# Fitting a nanobody to a polysaccharide deacetylase

A tyrosine on a target loop marks this site, at the spot where the nanobody's framework and its long CDR3 loop both meet the surface. The target is a polysaccharide deacetylase from Odoribacteraceae, possibly a single domain of it. All structures and outcomes here are computed predictions that have not been checked by experiment.

Target sequence: MITKLKCVYRKITQKSRLEEYRQILTAAIGQGYRVMTLREWVELGFPRDKIFLLRHDVDIDARGAGRMYEIEKELHVRATYYFRHITMRPALMKRMLSDGFEVGLHYETLATFIRESRLETKEQLSEDIYTICRTRLTREIACFREEIGEMQSICSHGSKWNRKLDVSNCLLADEKFREENGILFETYDPELLDNISTYISDSSLNHNHAWRYGKSPLQAIENGDAVILLLTHPGHWNYDFCSNIRKLWLSFVDPN

Starting nanobody: QLQLVESGGGLVQPGGSLRLSCEASGFPVGLNVMAWYRQAPGKQRELVAFIGPLGATGYADSVKGRFTISRDNAKNTVYLQMNSLRPEDTAIYYCAKYYLELPDDEDNYWGKGTPVTVSS

Predicted complex (target, then binder):
């Protein structure tokens, strides 16, 4: 009880980190990094000459995503944003696309099936279930394209349901599936991961840990690392009183 | 039923070497990002090294050039070769399976750990 109360207090009083984000981007630009979308990097054949890849997984805070997007526009750079069904904001997403940003689906299709079907063991996952889930994901992609616009990449959103059965949504997006649906890449494809020199994620920052994989963006930039991927979750950067309360509520009611 | 079993820890003198092993059950190490972490007394658990599914590796600055992560997919085992050991390497060493697609690092699957003591 006391530990939970201290955690809640820290979350509602936490101050904005958006200026820190701006400083990171400014440092990368100042050190000669080319900031580009994931799609651009893949289409260019994985260039390695001081590349800075900005990826945002919008798990809960679409308003925060909008604020980060405005910073990126001010700095004349482009980034990649993945939205869950529950965080989609069509007007924002369309603006991102019209400004040359990459936008895609943060899909959770297998996790959702596991939750809805109340599966308890990995052995319950048959090929018929994977076929059903691939059909659902195809429909999710089509709906995104109809309502939002172009999409050539997708990013798995893992949840407790994936962890429970030790199974990834990524299993749905094999090479055949991607070809059939006009998807250039899934963000966790081994080819993409293996071409990243320094993979950085903000997911540990709120737990008083350092950056998830042990190196900060500023360290990687100072070192001159060839290909830096910075993965953010906008909710870890966008803080004000109303946003802090809303994020706590959304986290509580998120079914996945 | 996932399982990670670390072994190879122990007492060693400064400048010595140890080889840690992490035998995995229930999933293939070669298709996953695997890592070694360590936790010294009174400190936070920190990343030591990782190895990706295509063999890409990374190391904490404090261990670069001294430690080598590797794996044997046929034995489903990940190794950490630790050379030129220093007293500050003293810690409990943990094997971890990453869940990269999950947003929280608490979601890693952790082994029980193997203690390493570097002491004269």

Residues are numbered sequentially along each chain, without an antibody numbering scheme. The tyrosine is target Tyr213, and binder Leu47, Tyr98 and Leu100 rest against it. Each variant is built from and compared with the best design so far, called the reference, which at first is the starting nanobody.

## 1. Asp104Gln and Asp107Trp

Asp104Gln with Asp107Trp is predicted to be unfavorable for binding. In the reference's CDR3, Asp104 hydrogen-bonds to target His207, while Asp107 grazes target Arg163. The variant has no reliable bound position, so its contacts cannot be read. Either the loss of negative charge or the bulk of tryptophan could be responsible. Neither change is kept.

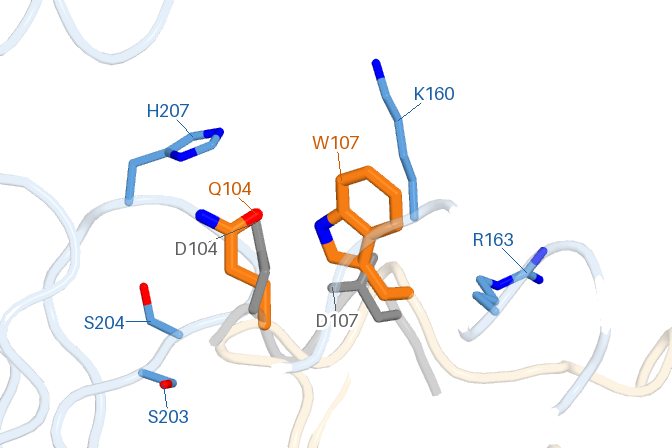
Asp107Trp and Asp104Gln near target Arg163, Ser204 and His207, with old side chains gray, new ones orange and target residues blue. These views use one predicted model apiece and draw its polar contacts as dashes; some don't hold up in repeat predictions, and the text doesn't count them.

## 2. Glu101Ser and Asp107Glu

Against the reference, the Glu101Ser and Asp107Glu variant loses heavily on predicted affinity. Glu101, in CDR3, hydrogen-bonds to target Ser156 and Ser168, lies against Tyr188, and pairs its backbone with that of Gly158. Serine is probably too short to span the target serines, whereas Asp107Glu only lengthens a peripheral acid. That points to position 101, although the variant's placement is too uncertain to confirm it. The reference stays.

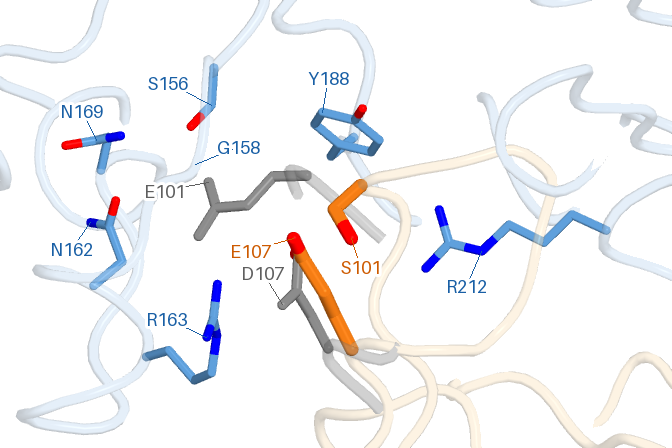
Glu101Ser and Asp107Glu laid onto the reference's pose, with target Ser156, Gly158, Arg163 and Tyr188.

## 3. Gly55Arg and Asp105Tyr

The Gly55Arg and Asp105Tyr mutant looks like a wash in the prediction. Position 55, in CDR2, makes no lasting contact as either residue. In CDR3, Tyr105 gives up the aspartate's hydrogen bond to target Ser204, stays against Arg212 and reaches His207. Binder Asp104 now bonds to Ser204 and, through its backbone, to Arg212, which may offset the loss. Neither change is carried forward.

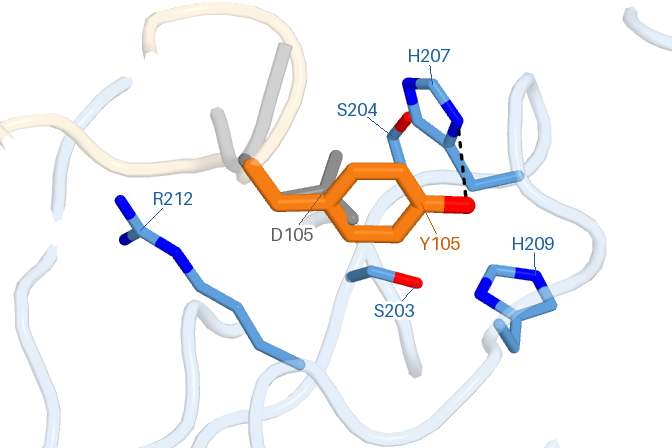
Asp105Tyr beside target Ser204, His207 and Arg212.

## 4. Tyr98Met and Glu101Val

Tyr98Met with Glu101Val is computed to be strongly unfavorable. These CDR3 changes remove a ring that leans on target Tyr213 and the carboxylate that links Ser156 and Ser168. No dependable complex emerges, but valine's side chain cannot accept hydrogen bonds, so position 101 is again a likely cause. The reference is unchanged.

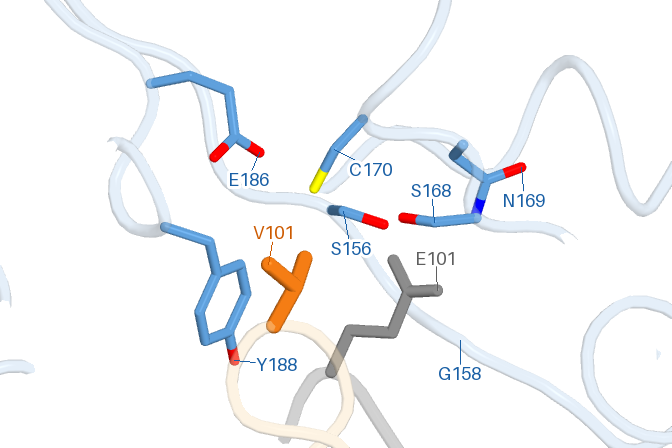
Glu101Val laid onto the reference's pose, among target Ser156, Gly158, Ser168 and Tyr188.

## 5. Leu54His and Glu101Tyr

The Leu54His and Glu101Tyr variant falls far behind the reference on predicted affinity. Leu54, in CDR2, normally touches target Asp194, but where the new side chains sit is uncertain. Tyrosine can form hydrogen bonds, yet a single hydroxyl on a large, rigid ring is probably a poor substitute for glutamate's forked carboxylate. Both changes are dropped.

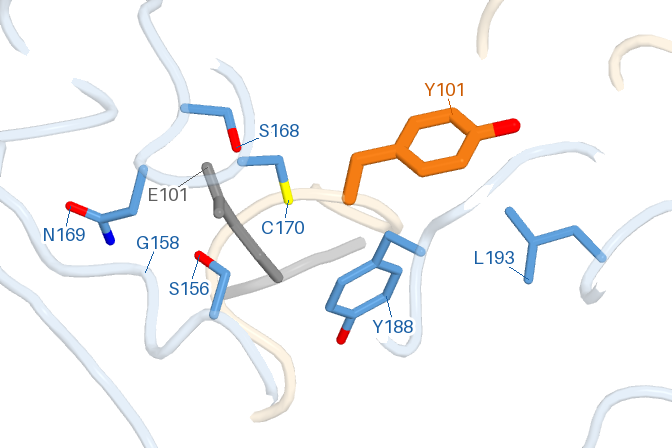
Glu101Tyr with target Ser156, Gly158, Ser168 and Tyr188.

## 6. Tyr98Ile and Leu102Phe

As modelled, the Tyr98Ile and Leu102Phe mutant looks about level with the reference. Ile98 only brushes target Tyr213. Phe102, also in CDR3, preserves leucine's contacts with target Gly158, Arg163 and Arg212 and exchanges Ser159 for Asn162. Elsewhere, CDR2 gains contact with target Pro190 and Asp194, while binder Leu100 loses its backbone hydrogen bond to Tyr188. Such gains and losses may cancel, and the reference stays.

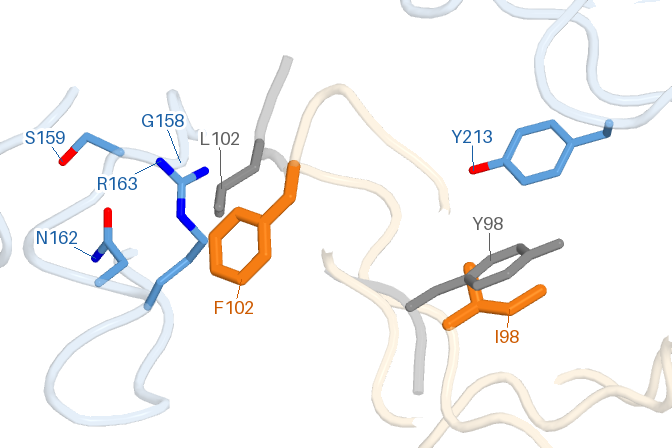
Leu102Phe and Tyr98Ile with target Gly158, Asn162, Arg163 and Tyr213.

## 7. Gly52Met and Gly58Gln

Gly52Met with Gly58Gln is predicted to be strongly favorable. Neither CDR2 glycine holds a consistent contact. Met52 now lies against target Leu193 on a helix, and Gln58 hydrogen-bonds to the backbone of Tyr199 on a strand. Binder Phe50 also meets Tyr213, and the backbones of Leu54 and Gly55 bond to target Asp194.

Glycine has no side chain, so these replacements plausibly fill unused space, one with a nonpolar surface and the other with a polar amide. Their separate contributions are unknown. This variant becomes the reference.

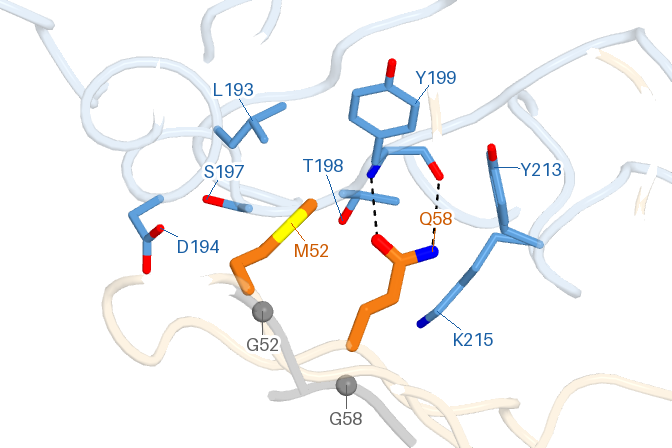
Gly58Gln and Gly52Met with target Leu193, Asp194, Tyr199 and Tyr213.

## 8. Gly55Arg and Glu101Asn

Against the new reference, the Gly55Arg and Glu101Asn variant loses by a wide margin on predicted affinity. Arg55 retains glycine's backbone bond to target Asp194. Asn101 still touches Tyr188 and bonds to the backbone of Ser156, but the links to Ser168 and Gly158 disappear. A shorter, neutral amide apparently cannot reproduce the glutamate's network. A new salt bridge from binder Asp107 to target Arg163 does not rescue the variant, which is set aside.

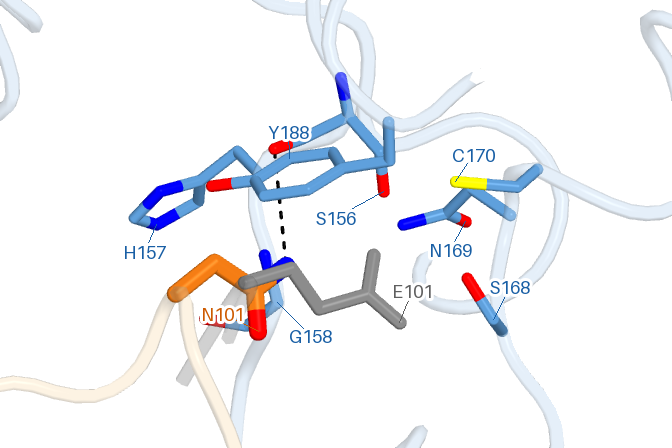
Glu101Asn among target Ser156, Gly158, Ser168 and Tyr188.

## 9. Pro53Val and Asp104Ser

The Pro53Val and Asp104Ser mutant looks like an improvement in predicted binding. In CDR2, Val53 settles against target Pro190, which the binder's proline only skims, and Leu54 reaches target Glu191. Asp104 has only a glancing contact with target Arg212 in this reference, whereas Ser104 bonds to it through its backbone. Closer nonpolar packing or a better seated CDR3 could explain the gain, although binder Tyr98 loses its hold on Arg212. Both changes enter the reference.

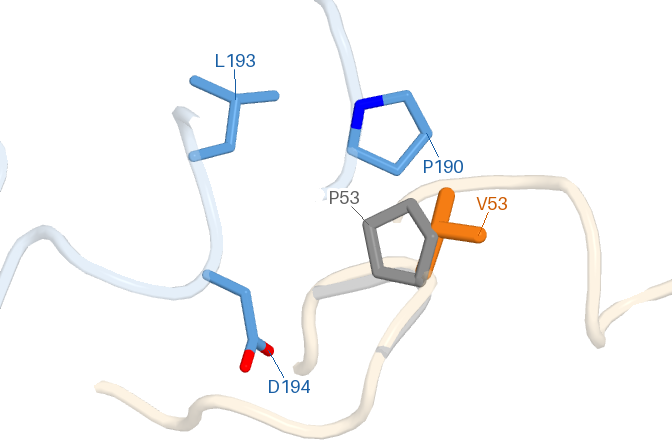
Pro53Val beside target Pro190, Leu193 and Asp194.

## 10. Tyr99Arg and Glu106Tyr

Tyr99Arg with Glu106Tyr, both in CDR3, is computed to be unfavorable. Tyr99 lies along target Arg163 and hydrogen-bonds to Asp166. Arg99 forms a salt bridge with Asp166 and bonds to the backbone of Val167, but leaves Arg163, and binder Asp107 and Asn108 lose their backbone bonds to that residue too. Position 106 has no stable contact either way.

A salt bridge may not repay the contacts it displaces, especially when it brings a positive charge near a target arginine. The reference stays.

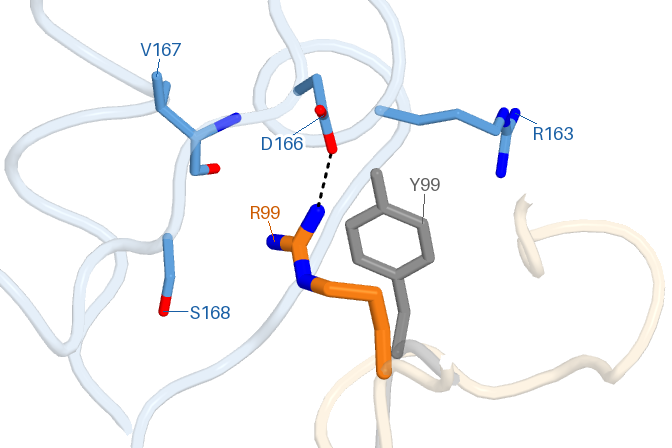
Tyr99Arg with target Arg163, Asp166 and Val167.

## 11. Ser104Leu and Tyr109Asn

The Ser104Leu and Tyr109Asn variant loses to the reference on predicted affinity. Leu104 lacks serine's backbone bond to target Arg212 and only grazes that residue and Ser203. At the end of CDR3, Asn109 scarcely reaches target Arg163, where the tyrosine offers a broad ring to rest against. Either loss could matter, and neither change is kept.

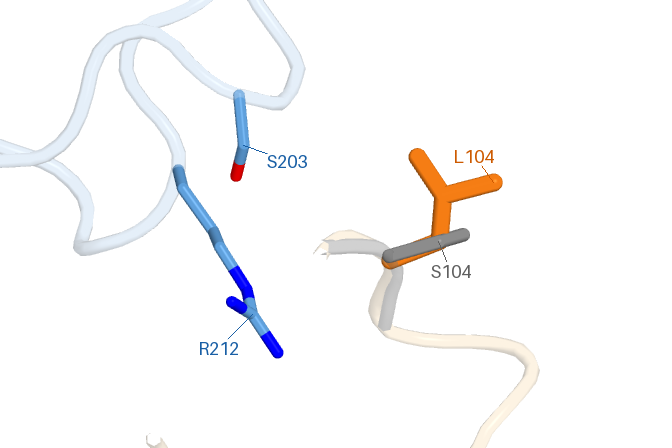
Ser104Leu beside target Ser203 and Arg212.

## 12. Pro28Thr and Tyr98Val

The Pro28Thr and Tyr98Val mutant looks like a large improvement in the prediction. Position 28, in CDR1, makes no persistent target contact before or after, and Val98 touches target Tyr213 less than the tyrosine does. The contacts do not explain this result, and neither change can be credited alone. Both pass into the reference.

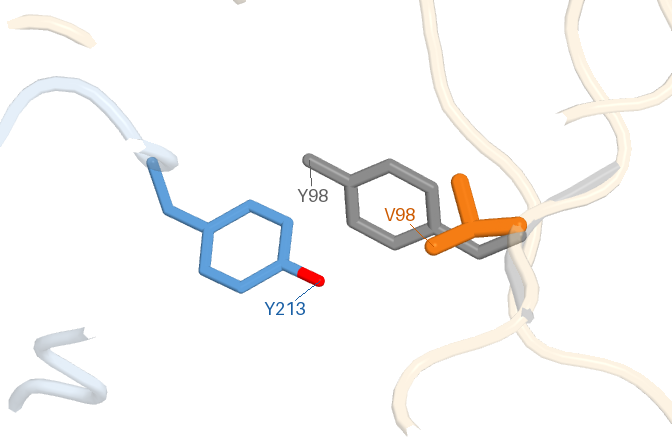
Tyr98Val beside target Tyr213.

## 13. Gly55Arg and Gln58Tyr

Gly55Arg with Gln58Tyr is predicted to be unfavorable. Gln58 bonds to the backbones of target Tyr199 and Tyr213 and lies against Lys215. Tyr58 keeps the Tyr213 bond and touches Thr198, but lets go of Tyr199, as does binder Met52. Arg55 gains a backbone bond to target Asp194, so position 58 is the likelier problem: an amide seems better suited than a ring to joining these stretches of backbone. The reference is retained.

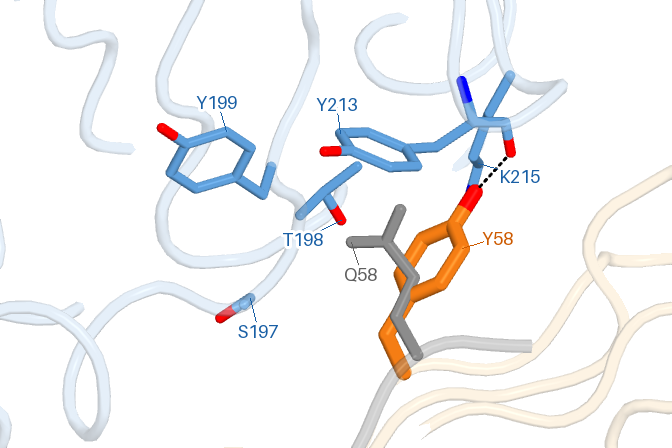
Gln58Tyr with target Thr198, Tyr199, Tyr213 and Lys215.

## 14. Leu54His and Glu101Leu

Against the reference, the Leu54His and Glu101Leu variant loses badly on predicted affinity. His54 stays against target Pro190 and Asp194 but leaves Glu191. Leu101 touches Ser156 and Tyr188 while making none of the glutamate's hydrogen bonds, which suggests that filling this polar space is not enough. Both changes are discarded.

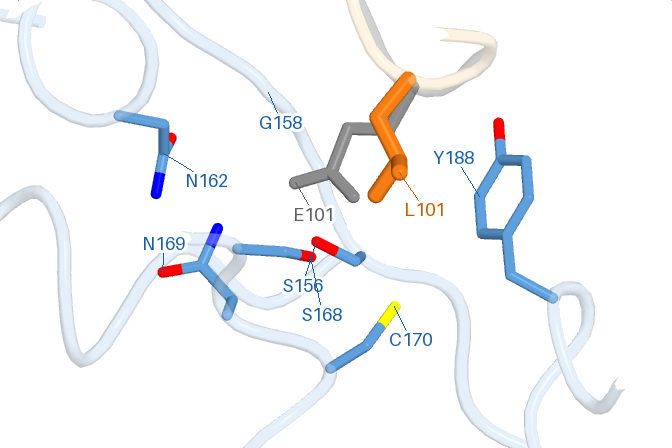
Glu101Leu among target Ser156, Gly158, Ser168 and Tyr188.

## What the target wants

The best design is variant 12, which carries Pro28Thr, Gly52Met, Pro53Val, Gly58Gln, Tyr98Val and Asp104Ser. It is predicted to bind far better than the start, and its interface is modelled with confidence.

Final nanobody: QLQLVESGGGLVQPGGSLRLSCEASGFTVGLNVMAWYRQAPGKQRELVAFIMVLGATQYADSVKGRFTISRDNAKNTVYLQMNSLRPEDTAIYYCAKVYLELPSDEDNYWGKGTPVTVSS

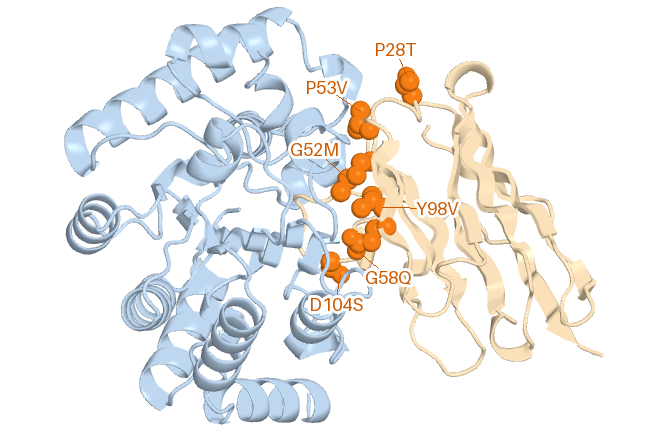
The whole final complex, with the target pale blue, the binder pale orange and side chains that differ from the start as orange spheres.

The predictions most consistently favor glutamate at binder position 101, joining target Ser156, Gly158 and Ser168. Every variant with serine, valine, tyrosine, asparagine or leucine there fares far worse, although each also carries a second change. Nearby, the favored design sets Leu100 against target Tyr188 and Tyr213, Lys97 against Asp166, and Tyr99 and Tyr109 against Arg163. A small polar residue appears to suit binder position 104, and position 98 need not be aromatic.

In CDR2, the predictions favor nonpolar side chains at 52 and 53, facing target Leu193 and Pro190, and a glutamine at 58 that reaches the target backbone. These preferences also come from paired changes, so they are best supported in combination.

The predictions argue against replacing Glu101 above all. More tentatively, they disfavor tyrosine at binder position 58, arginine at 99, larger side chains at 104 and loss of the ring at 109.